Designing a minibinder against a HicA family toxin

This site on an addiction module toxin of the HicA family poses a problem of mixed chemistry. Nonpolar side chains on a helix and the neighbouring strands lie among arginines, an aspartate and a glutamine, while a glycine-rich loop exposes its backbone. A binder has to cover the nonpolar surface while compensating the polar groups for the water it displaces.

Target sequence: MTRLPSVSSKQIIRVLRAAGFTEAPDRGKGSHRAFMKEGGGRVRLVIVPQGKDIPRGTLLAIMDQAGLTKDEFLGLL

Starting design, an 82-residue minibinder: QTITITLPPEGDPGRELAERLQAELSKPEPDLSEVMRLDGEADRRNLRKAERAAYEAIAAILRHEDPEAARYAEEHARRLAQ

Here is the predicted structure of the unmutated complex.
Amino acid sequence: MTRLPSVSSKQIIRVLRAAGFTEAPDRGKGSHRAFMKEGGGRVRLVIVPQGKDIPRGTLLAIMDQAGLTKDEFLGLL
Amino acid sequence: QTITITLPPEGDPGRELAERLQAELSKPEPDLSEVMRLDGEADRRNLRKAERAAYEAIAAILRHEDPEAARYAEEHARRLAQ
């Protein structure tokens, strides 16, 4: 049984940066932020919504897009 | 507004997942989190055409509320179409 805490967009972004993601250039004022990482001949794109209490399903989807396991995510929190 | 994604051909292992993406887009208020979840499934299963469809769906959902994020999703889908 995996236990994921309640997390904010700021915490998710901190984890993504620690995992090697870089925010894509943004010239608009959208409610989402895009993060990219290259590696192993692959580019990953992760979309992060804004919020103080990100729904668990959304967090799991972000982790899936980022290629992070639950243990890896928790270790970088 | 009609939202269209590129379905994999019949017999492609990602076809069913892409049909679920299309069904989500047909709802009055498509859920971005559900589309992102389906993208994660496509990624884990190496379903390239379904992953392309998922980013097309992300772009469609974001087109009017966050055009720059939608643009990144569209560009990513094009890369996956190779």
């Amino acid at each position: 049984m995996t236990r994921l805490p309640s997390v904010s967009s700021k915490q998710i972004i901190r984890v993504l940066r620690a995992a090697g993601f870089t925010e894509a250039p943004d010239r608009g004022k959208g409610s989402h932020r895009a993060f990219m990482k290259e590696g192993g001949g692959r580019v990953r794109l992760v979309i992060v919504p804004q919020g103080k209490d990100i729904p668990r399903g959304t967090l799991l989807a972000i982790m899936d897009q980022a290629g992070l396991t639950k243990d890896e995510f928790l270790g970088l929190l | 507004q009609t939202i269209t994604i590129t379905l994999p051909p019949e017999g492609d292992p990602g076809r069913e997942l892409a049909e679920r993406l299309q069904a989500e887009l047909s709802k009055p208020e498509p859920d971005l989190s559900e589309v992102m979840r389906l993208d994660g499934e496509a990624d884990r299963r190496n379903l390239r055409k379904a992953e392309r469809a998922a980013y097309e769906a992300i772009a469609a959902i974001l087109r009017h509320e966050d055009p720059e994020a939608a643009r990144y999703a569209e560009e990513h889908a094009r890369r996956l179409a190779q």

All structures and outcomes here are computed, so they describe predicted interface quality with no experiment behind them. Each candidate makes one or more replacements in the binder and is compared with the running best, initially the starting design.

1. Binder D66, in a loop, rests against target G30 and hydrogen-bonds to the backbone of S31 and H32 and to the H32 side chain. What does D66N do? Prediction: The candidate is far inferior by the score, and no reliable binding pose emerges. Asparagine keeps the shape but loses the charge and trades an acceptor oxygen for a donor, which suggests that this target loop favors a carboxylate.

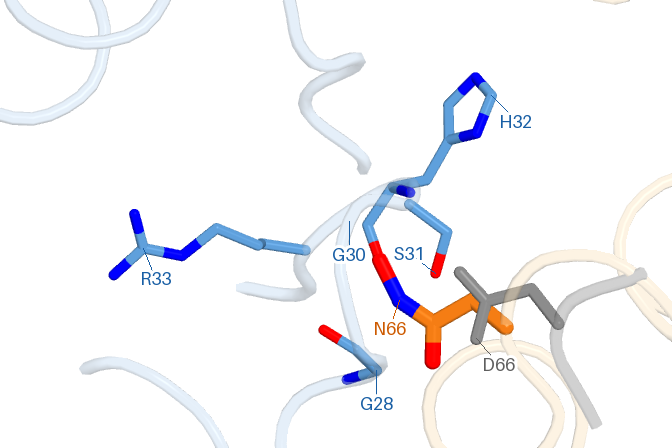
D66N near target G30, S31 and H32, with the old side chain gray, the new one orange and target residues blue. Throughout, dashed lines are the polar contacts of just the one model drawn; the text counts only contacts that most of the models share.

2. Binder I58, in helix 3, only grazes target I47 and Q65. How does I58Y fare? Prediction: It is predicted to bind far worse, and the binder cannot be placed with confidence. There may be too little room for a tyrosine ring, either at the interface or between the binder's helices.

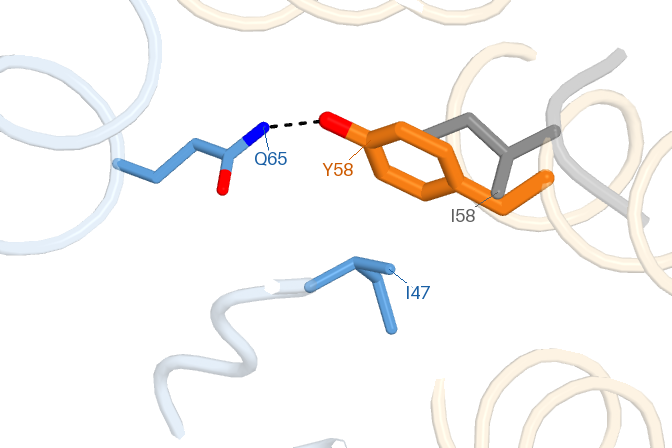
I58Y beside target I47 and Q65.

3. Binder M36, in helix 2, lies against A61, I62 and Q65 of the target helix. What follows from M36Q? Prediction: The replacement is predicted to be beneficial and enters the running best. Q36 keeps contact with target A61 and Q65 and adds hydrogen bonds to Q65 and the I47 backbone. An amide of similar reach to methionine probably satisfies polar groups that the thioether leaves unpaired.

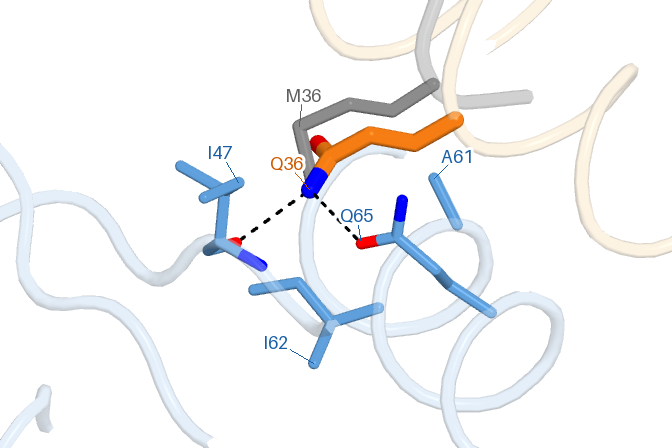
M36Q with target I47, A61, I62 and Q65.

4. Binder Q36 now links the target's I47 backbone to Q65 and touches A61. What is the effect of Q36Y? Prediction: It is predicted to be neutral, and Q36 stays. Tyrosine also bonds to the I47 backbone and sits against target T58, A61 and I62, while binder N46 loses its hydrogen bond to target R42. The new packing may offset this loss and that of the Q65 bond.

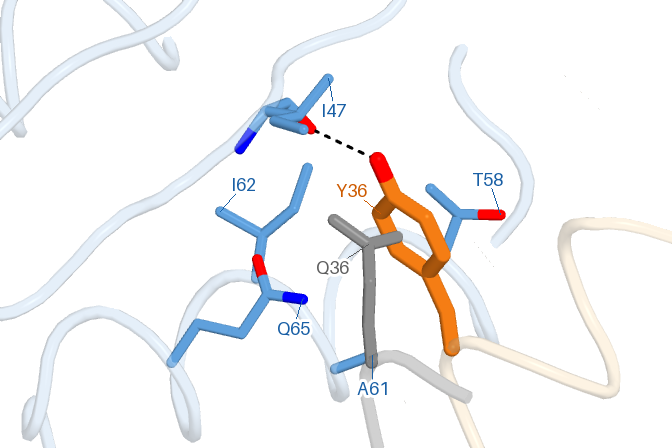
Q36Y among target I47, T58, A61, I62 and Q65.

5. Binder Y72, in helix 4, covers target A24, A34 and L45 and hydrogen-bonds to the P25 backbone. How does Y72V compare? Prediction: This candidate is superior by the score and becomes the running best. V72 touches target D26 and L45 and gives up the hydrogen bond. The tyrosine's wider contacts appear dispensable, but the contacts do not explain the gain.

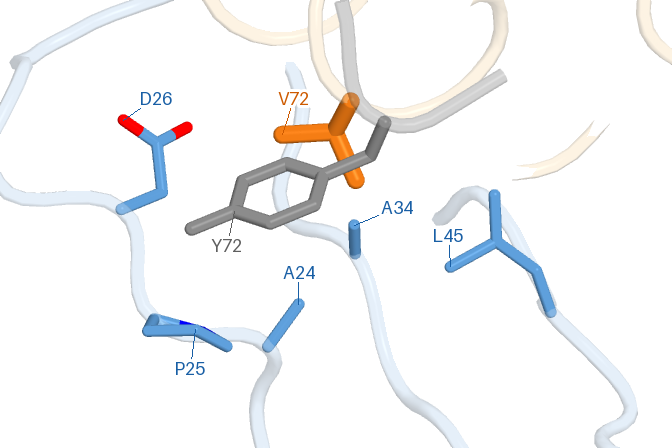
Y72V with target A24, P25, D26, A34 and L45.

6. Binder S33, in helix 2, hydrogen-bonds to target T58. What happens with S33K? Prediction: The predicted effect is negative, so serine remains. K33 lies along target G57 and T58 without the hydrogen bond. A short hydroxyl probably meets this threonine more readily than a long, flexible amine can.

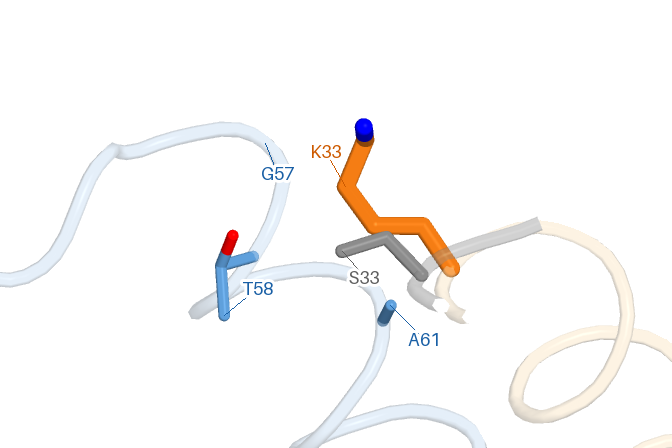
S33K beside target G57, T58 and A61.

7. Binder L32 brushes target H32 and I47, binder R37 leans on target A61, and binder E51 forms a salt bridge with target R42. What comes of L32R + R37Q + E51Q? Prediction: The combination is predicted to be strongly deleterious and yields no dependable pose. A new charge near target I47 or the loss of the salt bridge could contribute, but the replacements cannot be judged separately.

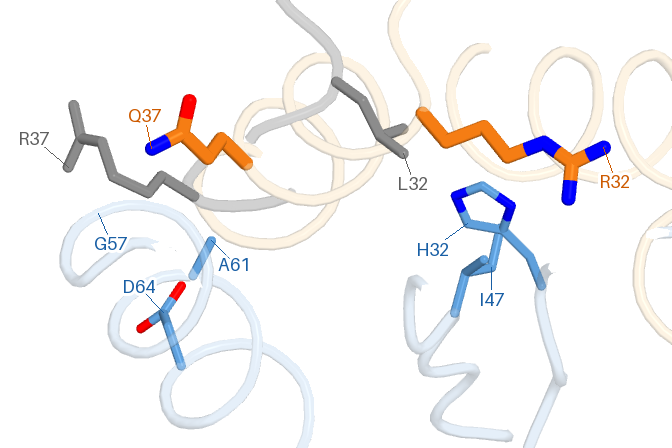
L32R + R37Q with target H32, I47, G57, A61 and D64.

8. Binder D43 forms salt bridges with target R42 and R44, and binder E51 also pairs with R42. Binder Y55 contacts target L45 and hydrogen-bonds to its backbone. How does D43Q + E51D + Y55F fare? Prediction: It is predicted to bind better, and all three replacements are carried forward. Q43 lies against target R44 and hydrogen-bonds to it and to the Q65 backbone. D51 has no steady partner, and F55 stays on target L45. Binder R48 is no longer close to the like-charged target R42, and binder H76 loses its bond to the target V43 backbone. New hydrogen bonds and reduced repulsion may outweigh the losses, though no single replacement can take the credit.

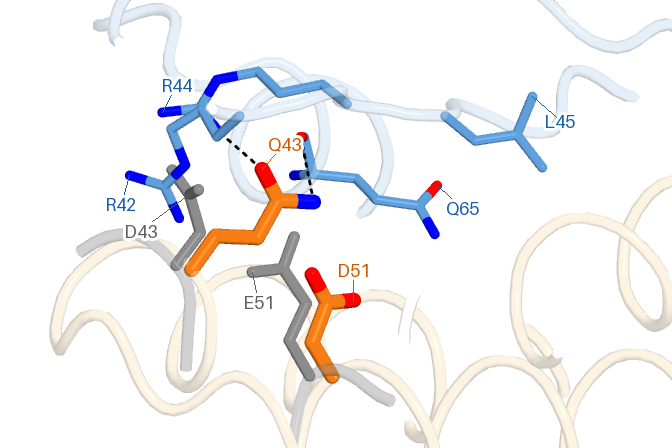
D43Q + E51D with target R42, R44, L45 and Q65.

9. Binder D39, in helix 2, touches target Q65 and hydrogen-bonds to it. What does D39M do? Prediction: The candidate is far inferior by the score, with no trustworthy placement on the target. Methionine is a poor substitute for a carboxylate as an acceptor, so the Q65 amide probably loses an important partner.

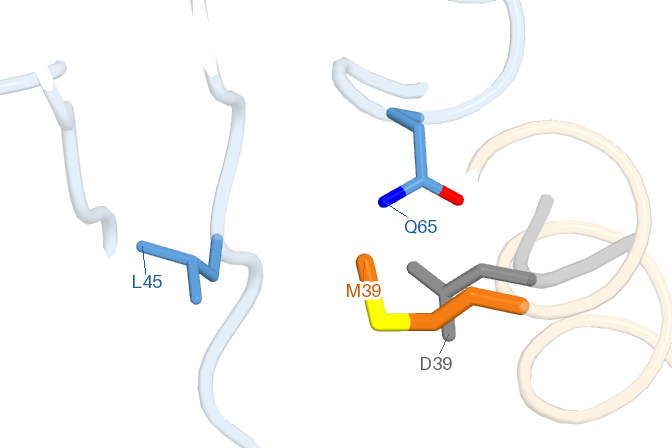
D39M near target L45 and Q65.

10. Binder S33 bonds to target T58, binder Q43 bonds to target R44 and the Q65 backbone, and binder R79 just reaches target M36. What follows from S33Y + Q43D + R79F? Prediction: The predicted effect is strongly negative. Y33 contacts target P49, T58 and A61, D43 regains salt bridges with target R42 and R44, and F79 meets target V43. However, the T58 hydrogen bond disappears, as does the packing of binder D39 against target Q65. These losses may outweigh the added contacts, but the responsible replacement is not isolated.

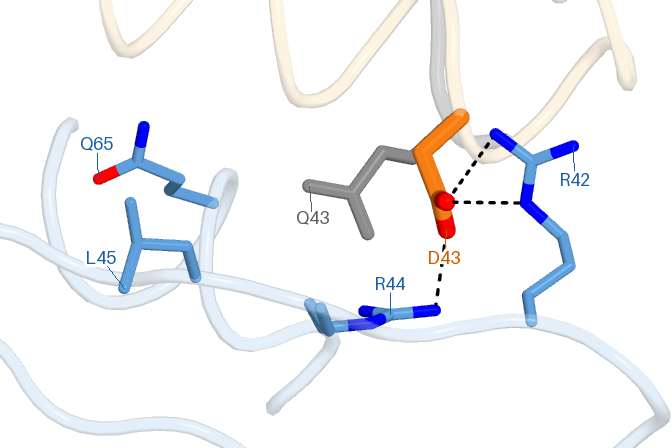
Q43D with target R42, R44, L45 and Q65.

11. Binder G40, in helix 2, makes only glancing contact with target D64 and Q65. How does G40H compare? Prediction: It is predicted to bind much worse. H40 presses on target D64 and bonds to its backbone, and binder D66 gains a bond to target S31. Meanwhile, binder D39 stops packing against target Q65, and binder Q43 loses its packing against target R44 and its bond to the Q65 backbone. The ring seems to wedge its neighbours away from their partners.

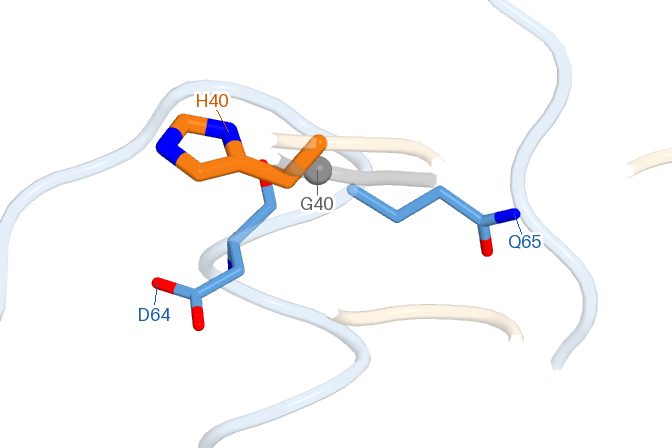
G40H beside target D64 and Q65.

12. Binder R44 forms a salt bridge with target D64. Binder E65 skims target S31 and H32, and binder E68 skims the target loop from G28 to G30. What is the effect of R44K + E65W + E68P? Prediction: The set is predicted to be highly deleterious, leaving the pose uncertain. Proline might distort helix 4 near binder D66, tryptophan might crowd the target loop, or lysine might pair less well. This candidate cannot distinguish among them.

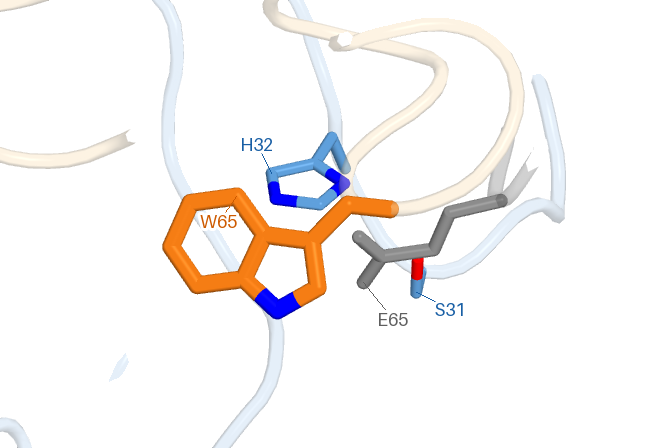
E65W near target S31 and H32, with the variant laid onto the earlier design's pose.

13. Binder L62, in helix 3, sits against target H32. What happens with L62Q? Prediction: This candidate is far inferior by the score, and no convincing complex forms. Leucine probably gives the histidine ring a nonpolar seat that glutamine cannot supply, and it may also support the binder's own fold.

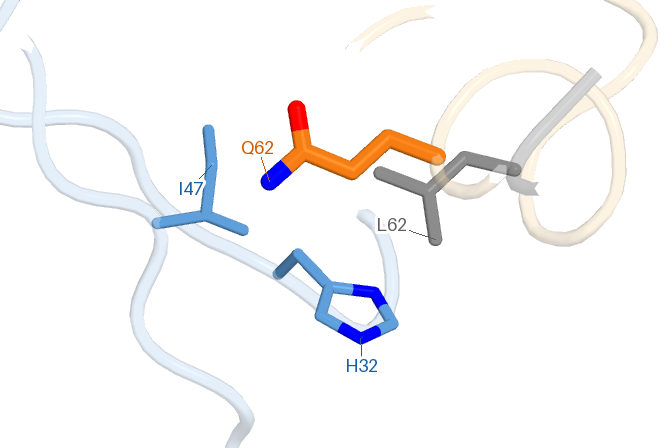
L62Q near target H32 and I47, superposed on the earlier design's pose.

14. Binder Q36 still bonds to target Q65 and the I47 backbone and contacts A61. What does Q36Y do in the present running best? Prediction: Here it is predicted to bind far worse. Y36 keeps the backbone bond and touches target I47, T58 and I62. Binder Q43 comes to rest on target Q65 but loses its bond to that backbone and its packing against target R44. Binder H76 leaves target V43, while binder E68 meets target R27. The replacement is neutral in candidate 4, so its cost likely depends on context, perhaps because the ring disturbs the arrangement adopted since then.

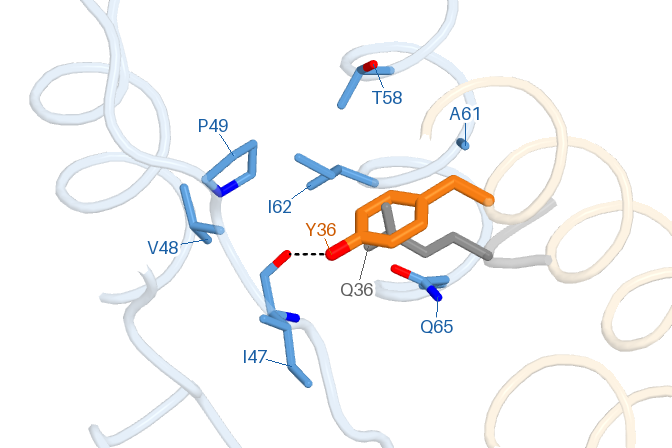
Q36Y among target I47, T58, A61, I62 and Q65.

15. Binder V72 contacts target L45 in the running best. How does V72R fare? Prediction: The two are about level by the score, and valine is kept. R72 reaches target A24 and A34 and bonds to the P25 backbone, much as the original tyrosine does. Binder D66 gains packing against target H32, and binder R79 pairs with target E38 and touches V43. These additions bring no clear benefit, which suggests that the position accepts quite different solutions.

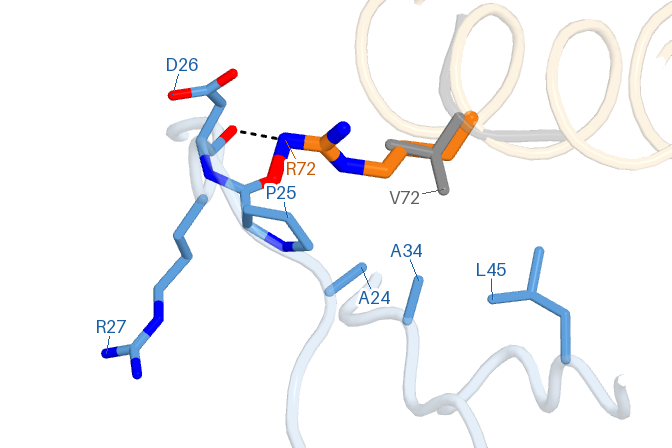
V72R with target A24, P25, A34 and L45.

16. Binder S33 bonds to target T58, binder Q43 engages target R44 and Q65, and binder E65 lightly touches target S31 and H32. What comes of S33K + Q43F + E65H? Prediction: The predicted effect is strongly negative, and the binder finds no reliable position. S33K is unfavorable alone in candidate 6 and phenylalanine cannot make the glutamine's hydrogen bonds, so both may contribute, but each replacement's share is unknown.

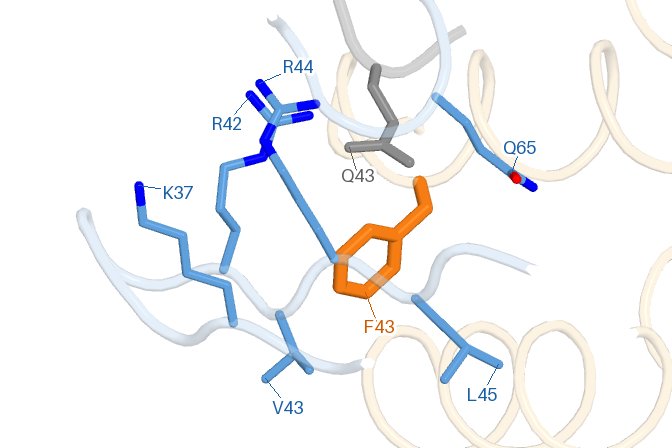
Q43F near target R42, R44 and Q65, overlaid on the earlier design's pose.

17. Binder Q43 lies along target R44, bonding to it and to the Q65 backbone. What follows from Q43R? Prediction: It is predicted to bind much worse. R43 touches target R44 and Q65 but lacks the hydrogen bonds and places its positive charge close to that of R44. Repulsion is the likely cause.

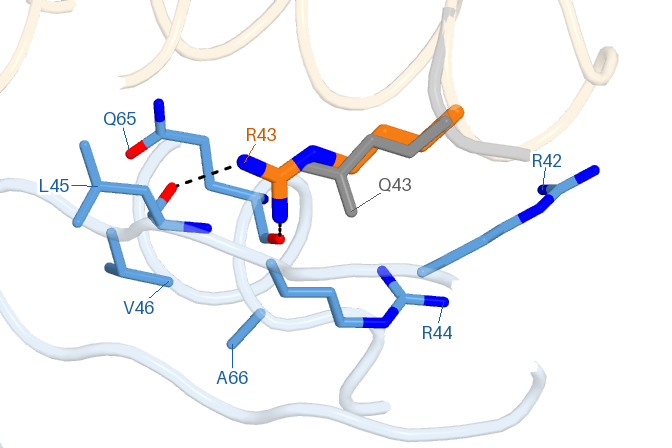
Q43R with target R42, R44, L45 and Q65.

18. Starting from the same binder Q43 contacts with target R44 and Q65, what is the effect of Q43G? Prediction: It is predicted to be neutral, and glutamine stays. The G43 backbone hydrogen-bonds to target R42, while binder E68 comes near the like-charged target D26. The glutamine's contacts thus appear replaceable, so the penalty in candidate 17 probably comes from the charge or bulk that arginine adds.

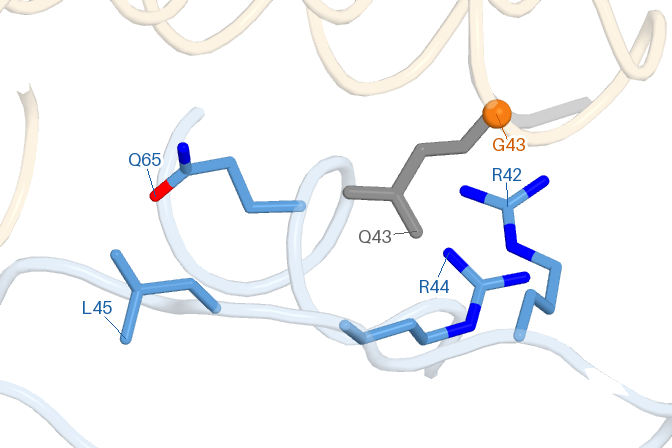
Q43G with target R42, R44, L45 and Q65.

19. Binder D39 rests against target Q65 and accepts its hydrogen bond. How does D39R compare? Prediction: The replacement is predicted to be strongly deleterious, and no pose can be assigned with confidence. Like methionine, arginine is longer than aspartate and lacks its acceptor oxygens, which points to a preference for a short acceptor here.

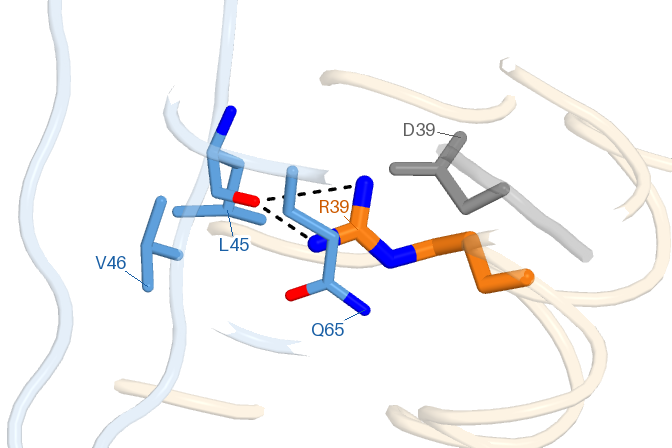
D39R near target L45, V46 and Q65.

The overall best is candidate 8, which carries M36Q + D43Q + E51D + Y55F + Y72V. It is far superior to the starting design by the score, and its interface is predicted with confidence.

Final sequence: QTITITLPPEGDPGRELAERLQAELSKPEPDLSEVQRLDGEAQRRNLRKADRAAFEAIAAILRHEDPEAARVAEEHARRLAQ

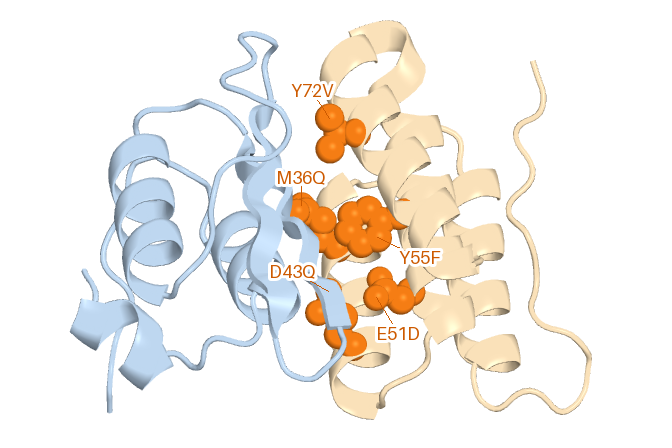
The whole final complex, with the target pale blue, the binder pale orange and the side chains that differ from the start shown as orange spheres.

Along the target helix, the predictions favor closely fitted polar side chains on binder helix 2. These are a small hydroxyl at position 33 for target T58, a glutamine at 36 linking target Q65 to the I47 backbone, and an aspartate at 39 for Q65. Glycine at binder position 40 seems to leave room for this fit. Binder R44 adds a salt bridge to target D64, though its value is never tested alone.

At the target's glycine-rich loop and adjoining H32, the predictions favor the carboxylate of binder D66 and the nonpolar side chain of binder L62. Binder F55, V72 and H76 cover target L45, with H76 also reaching V43. There is more freedom at binder position 72, where valine and arginine fare alike, and at 43, where glycine matches glutamine.

The predictions argue against a positive charge at binder position 43, facing the target's arginines, and against long or bulky replacements at 33, 39, 40 and 58. They also disfavor an amide at 62 or 66, and tyrosine at 36 in the final setting. Above all, they favor preserving the fit around target Q65 and H32 over adding contacts elsewhere.